The starting design was an antibody Fv set against an RpiB/LacA/LacB family sugar-phosphate isomerase from Pseudomonadota. It sat across a target helix and the neighbouring strands and loops.

Target: MSIIALAADHRGFALKKELLDYVRQLGFMPLDLGTNTTGRVDSQDYAVAAAKALKDGKAEKAIIICGSGNGIAMAANRFPHVRAAVCAHVTAARRAREHNDANMLSLGADFLGIEVIKECVEAFLKTDFQGGRYADRVARLTALDPKKL

Starting design: VH: EVQLQESGPSLVKPSQTLSLTCSVTGDSVSRNGWSWIRKFPGNKLEYMGYIDNSGDTDYHPSLKSRISITRDTSKNQHYLQLSSVTTEDTATYYCANLGLAYWGEGTLVTVSA VL: DIVLTQSPATLSVTPGDSVSLSCRASQSVISVLHWYQQKSHESPRLLIKYANFLESGIPSRFSGSGSGTDFTLSINSVETEDFGMYFCQQDLYDPATFGGGTKLEIK

Residues are numbered sequentially along each chain, not by an antibody scheme. Light-chain I30, V32 and L92 lay along the helix, against target D45, Y46, V48 and A49. Light-chain Y50 and F53 covered a hydrophobic patch formed by target I3, M29, L31, L33 and A53. Three target lysines made salt bridges: K52 with light-chain D94, K55 with heavy-chain D52, and K58 with light-chain D91.

All structures and binding effects described here were computed, not measured.

## Variant 1: light-chain D91W

Status of light-chain D91W: predicted affinity greatly diminished versus the running best, the starting design. D91 had paired with target K58 and hydrogen-bonded through its backbone to target K52, while lying near the like-charged target D56. The variant could not be placed reliably. Tryptophan may have been too bulky for this charged spot.

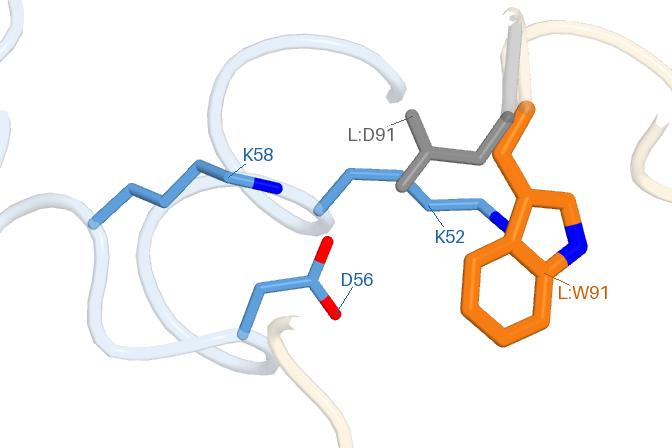
Light-chain D91W laid onto the earlier pose, with the old side chain gray, the new one orange, and target K52, D56 and K58 blue. The close-ups each come from a single predicted structure, whose polar contacts are dashed; the text goes by what most predictions agree on, which may be fewer bonds.

## Variant 2: light-chain D91M and Y93K

Per the model, binding after light-chain D91M and Y93K moved sharply downward from the running best. Methionine removed the charge beside target K58, and lysine replaced a ring that had only grazed target D45. No dependable structure emerged, and the effects of the two swaps could not be separated.

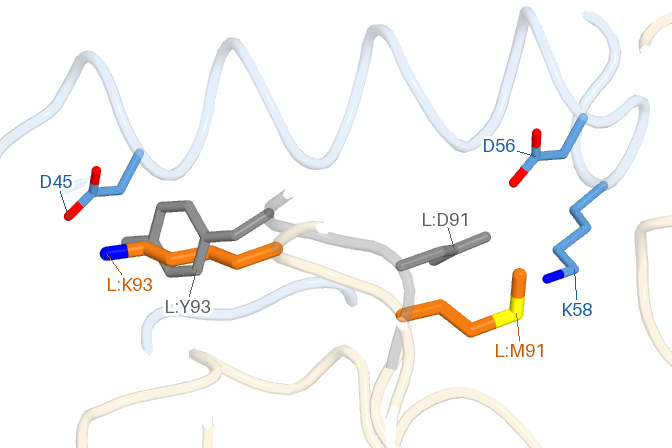
Light-chain D91M and Y93K with target D45, D56 and K58.

## Variant 3: heavy-chain G99L, light-chain S31G

Where heavy-chain G99L and light-chain S31G were made, predicted affinity fell steeply. G99 had brushed target D56 and K58, and S31 had brushed target L33. Added bulk in one loop or added flexibility in the other could have been responsible, but the modelled complex was too uncertain to tell.

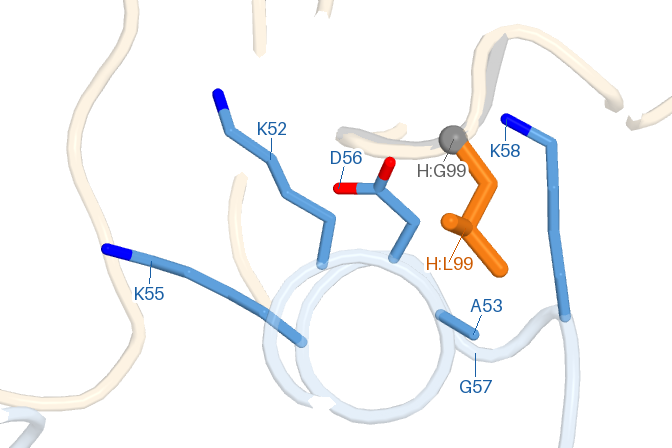
Heavy-chain G99L laid onto the earlier pose, near target K55, D56, G57 and K58.

## Variant 4: light-chain Y93F

Status of light-chain Y93F: predicted affinity diminished versus the running best. The swap removed just a hydroxyl from a residue in marginal contact with target D45, yet the binder's placement became uncertain. The contacts did not explain the loss.

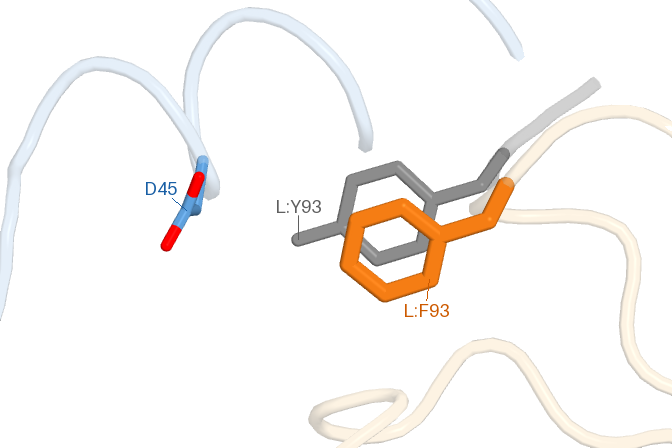
Light-chain Y93F beside target D45.

## Variant 5: heavy-chain Y50D, light-chain F53L

Modelled binding after heavy-chain Y50D and light-chain F53L moved far below the running best. The tyrosine had hydrogen-bonded to target K55, and the phenylalanine had rested on target I3, M29 and L31. Aspartate has less reach and leucine lacks a broad flat face, so either could have hurt. There was no trustworthy pose to check.

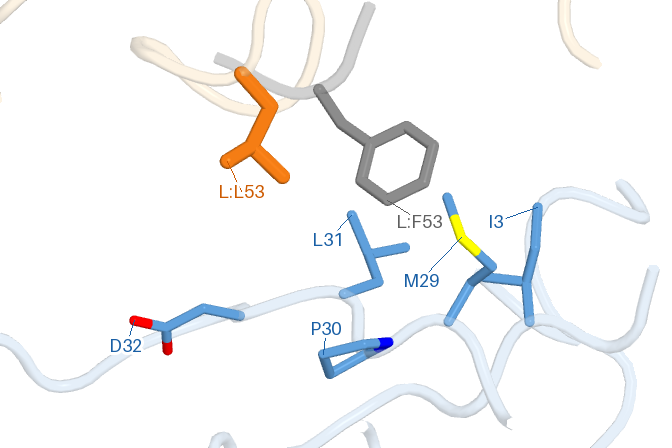
Light-chain F53L with target I3, M29, P30, L31 and D32.

## Variant 6: heavy-chain G99I, light-chain D91Y

With heavy-chain G99I and light-chain D91Y, expected affinity dropped heavily. Both positions had faced target D56 and K58, and both gained large, uncharged side chains. Crowding was a plausible cause, though the variant had no reliable placement and neither swap was tested alone.

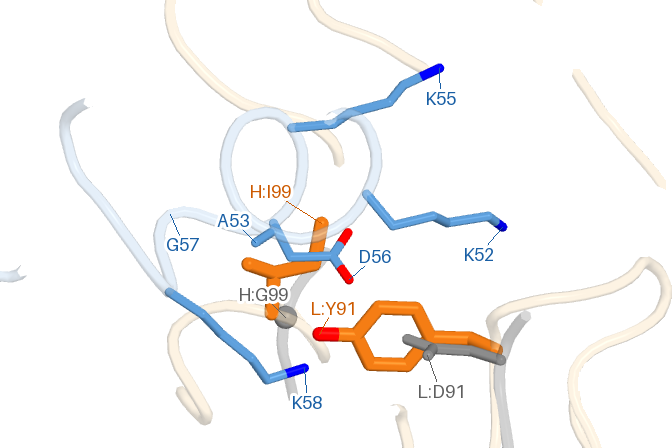
Light-chain D91Y and heavy-chain G99I laid onto the earlier pose, near target K52, K55, D56 and K58.

## Variant 7: light-chain L92G

Status of light-chain L92G: computed affinity much diminished versus the running best. Leucine had leaned on target V48, and with glycine the model found no convincing arrangement. The swap probably cost hydrophobic contact with the helix and may also have loosened the loop.

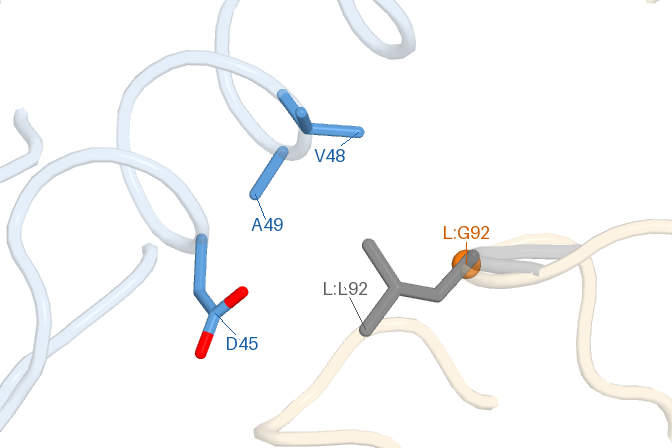
Light-chain L92G laid onto the earlier pose, with target D45, V48 and A49.

## Variant 8: heavy-chain Y50W

Per the model, binding after heavy-chain Y50W moved steeply downward from the running best. Tryptophan kept an aromatic ring but lacked the hydroxyl suited to bonding with target K55. The pose was unresolved, but the result suggested that tyrosine's polar tip or narrower shape mattered.

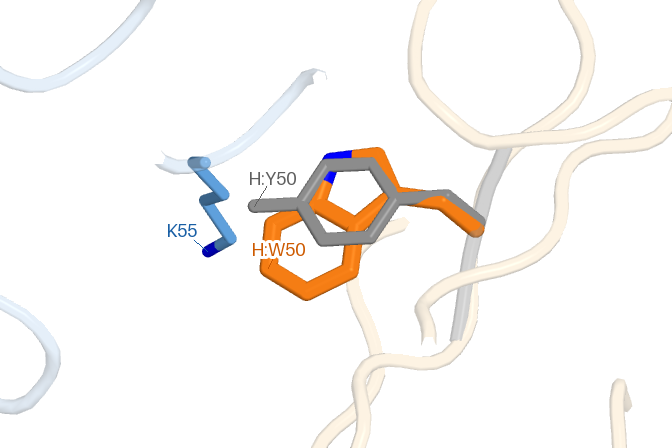
Heavy-chain Y50W laid onto the earlier pose, beside target K55.

## Variant 9: light-chain L92T

Where light-chain L92T was made, predicted affinity plunged. Threonine is shorter and more polar than leucine, and likely covered target V48 poorly. Like glycine, it gave no credible pose. The starting design remained the running best.

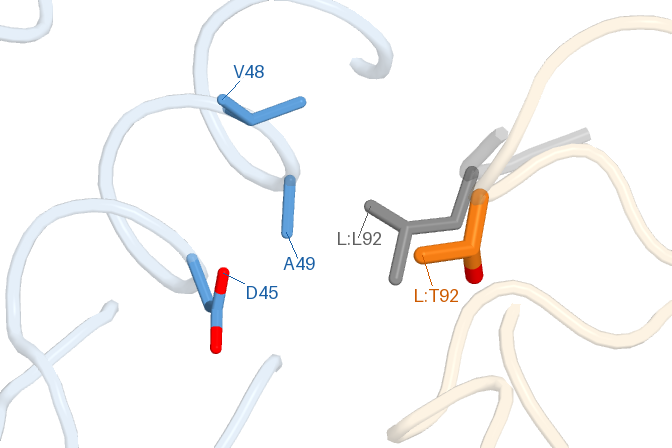
Light-chain L92T laid onto the earlier pose, with target D45, V48 and A49.

## Variant 10: heavy-chain R31S, light-chain S31E

Status of heavy-chain R31S with light-chain S31E: predicted affinity improved over the running best. The light-chain serine had scarcely reached target L33, whereas the longer glutamate hydrogen-bonded to target Y46 and the backbone of target N36. Elsewhere, light-chain H34 lost its contact with target K58, and light-chain F53 its contact with target I3.

Heavy-chain position 31 had no consistent target contact before or after. The new hydrogen bonds offered a possible explanation, but neither swap was isolated. Both were carried forward.

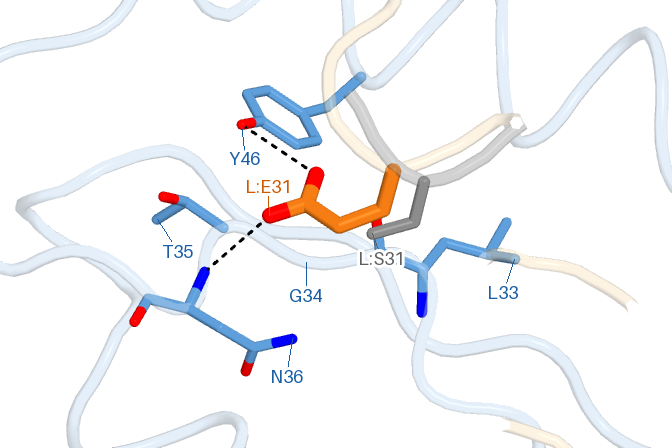
Light-chain S31E with target L33, G34, T35, N36 and Y46.

## Variant 11: light-chain V32Y

Modelled binding after light-chain V32Y moved far downward from the new running best. Valine had fitted against the small target A49 on the face of the helix. The tyrosine variant could not be positioned with confidence, perhaps because that close fit left no room for a ring.

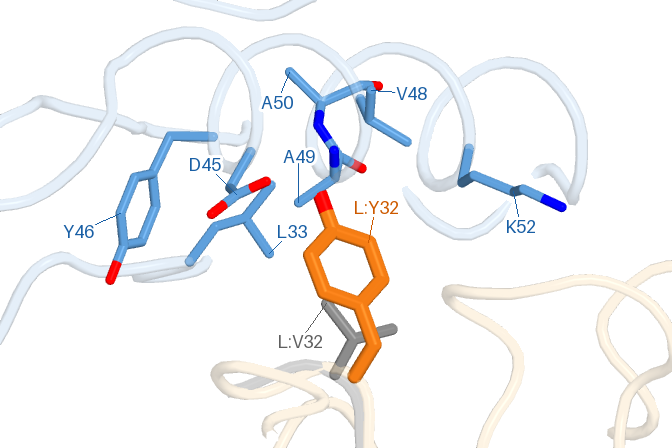
Light-chain V32Y laid onto the earlier pose, near target L33, Y46, A49 and K52.

## Variant 12: light-chain L92F

Where light-chain L92F was made, predicted affinity climbed. In the running best, leucine had touched target V48 and A49, while phenylalanine lay against target D45 and V48. Taken with the glycine and threonine results, this suggested that a large hydrophobic side chain suited this turn of the helix. The swap was kept.

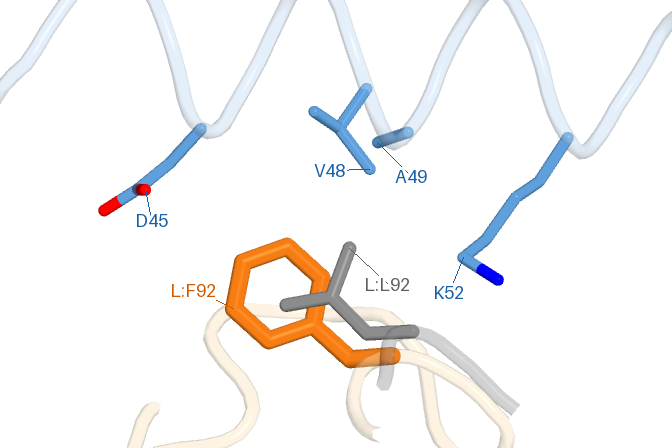
Light-chain L92F with target D45, V48, A49 and K52.

## Variant 13: heavy-chain G99Y

Status of heavy-chain G99Y: predicted affinity diminished versus the running best. Glycine had skimmed target D56 and K58. Tyrosine pressed against target G57 and K58, and light-chain K49 gained contact with target L31. However, heavy-chain L98 came off target K55, and light-chain F53 came off target M29. The new packing apparently did not repay what it disturbed, and glycine stayed.

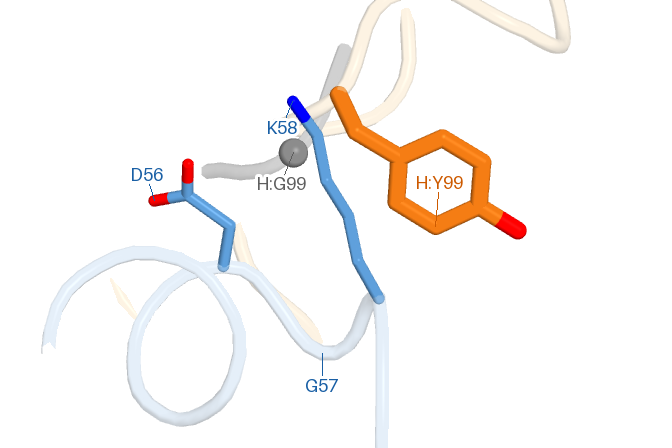
Heavy-chain G99Y with target D56, G57 and K58.

## Variant 14: light-chain E31K

Per the model, binding after light-chain E31K moved upward from the running best. Glutamate had contacted target G34 and Y46, with hydrogen bonds to Y46 and the N36 backbone. Lysine instead bonded to the backbone of target D32 and lay along target L33. Light-chain V32 picked up packing against target A49, while light-chain D91 lost its salt bridge to target K58.

Both charges had now appeared in improved variants, so reach and hydrogen bonding may have mattered more here than the sign of the charge. Lysine was carried forward.

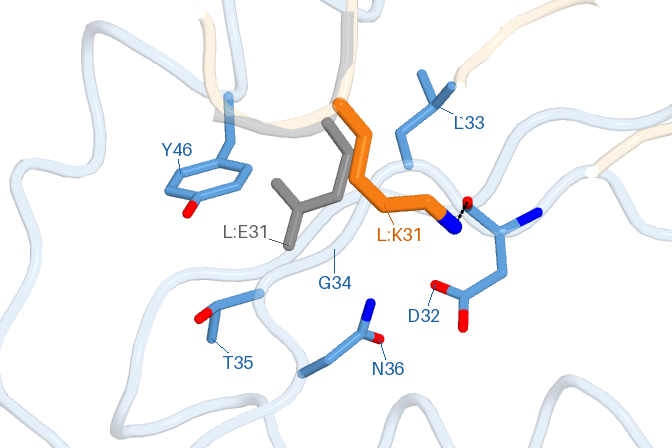
Light-chain E31K with target D32, L33, G34, N36 and Y46.

## Variant 15: heavy-chain L98F, light-chain F92L

With heavy-chain L98F and light-chain F92L, expected affinity fell. The heavy-chain ring extended that position's contact from target K55 to K52 and D56 as well. The light-chain leucine returned to target V48 and A49, giving up D45. Undoing the gain of variant 12 plausibly contributed, but the effect of L98F alone remained unknown. Neither swap was kept.

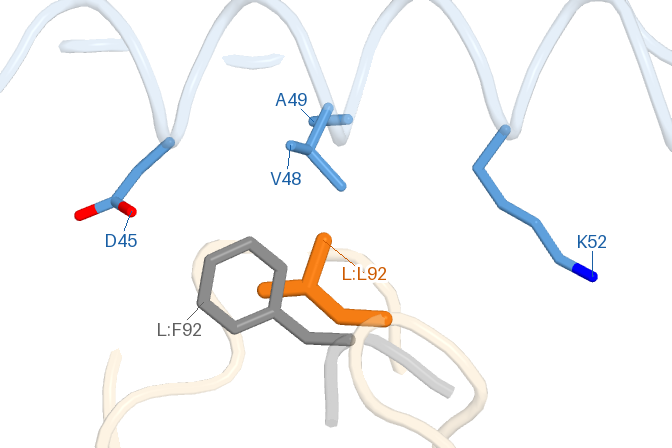
Light-chain F92L with target D45, V48, A49 and K52.

## The best design and what the predictions favored

Variant 14 was the best overall, with predicted binding far above the start. It carried heavy-chain R31S and light-chain S31K and L92F.

Final design: VH: EVQLQESGPSLVKPSQTLSLTCSVTGDSVSSNGWSWIRKFPGNKLEYMGYIDNSGDTDYHPSLKSRISITRDTSKNQHYLQLSSVTTEDTATYYCANLGLAYWGEGTLVTVSA VL: DIVLTQSPATLSVTPGDSVSLSCRASQSVIKVLHWYQQKSHESPRLLIKYANFLESGIPSRFSGSGSGTDFTLSINSVETEDFGMYFCQQDFYDPATFGGGTKLEIK

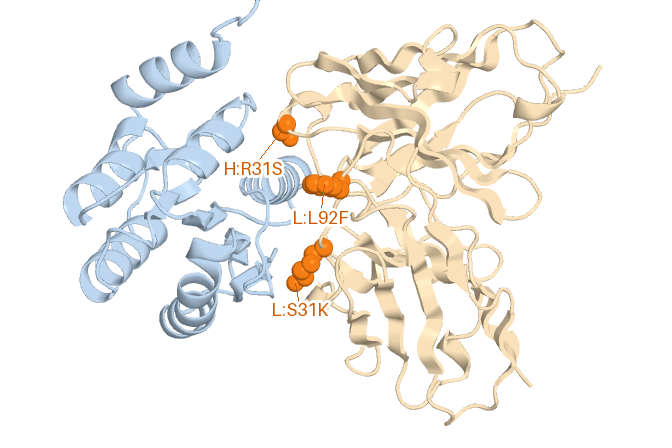
The whole final complex, with the target pale blue, the binder pale orange, and side chains that differ from the start as orange spheres.

The final interface was modelled with confidence, and the light chain supplied most of it. The predictions favored aromatic rings at light-chain Y50 and F53 over the hydrophobic patch around target L31. Along the target helix, they favored hydrophobic side chains sized to the surface: light-chain I30 on D45 and Y46, compact V32 on A49, and large F92 on D45 and V48. At light-chain position 31, a long side chain able to hydrogen-bond to the target backbone was preferred, with lysine the best tried.

The target's lysines formed the other anchor. Heavy-chain Y50, D52 and L98 offered target K55 a hydrogen bond, an opposite charge and a hydrophobic flank. Target K58 met light-chain H34, K49 and Y50 and the backbone of heavy-chain G99, while target K52 bonded to the backbone of light-chain D91. That aspartate's salt bridge was absent from the best design, so its small size or polarity may have been what counted.

The predictions argued against bulky rings at light-chain 32 and 91 or heavy-chain 99, small residues at light-chain 92, and replacing the tyrosines at heavy-chain 50 and light-chain 93.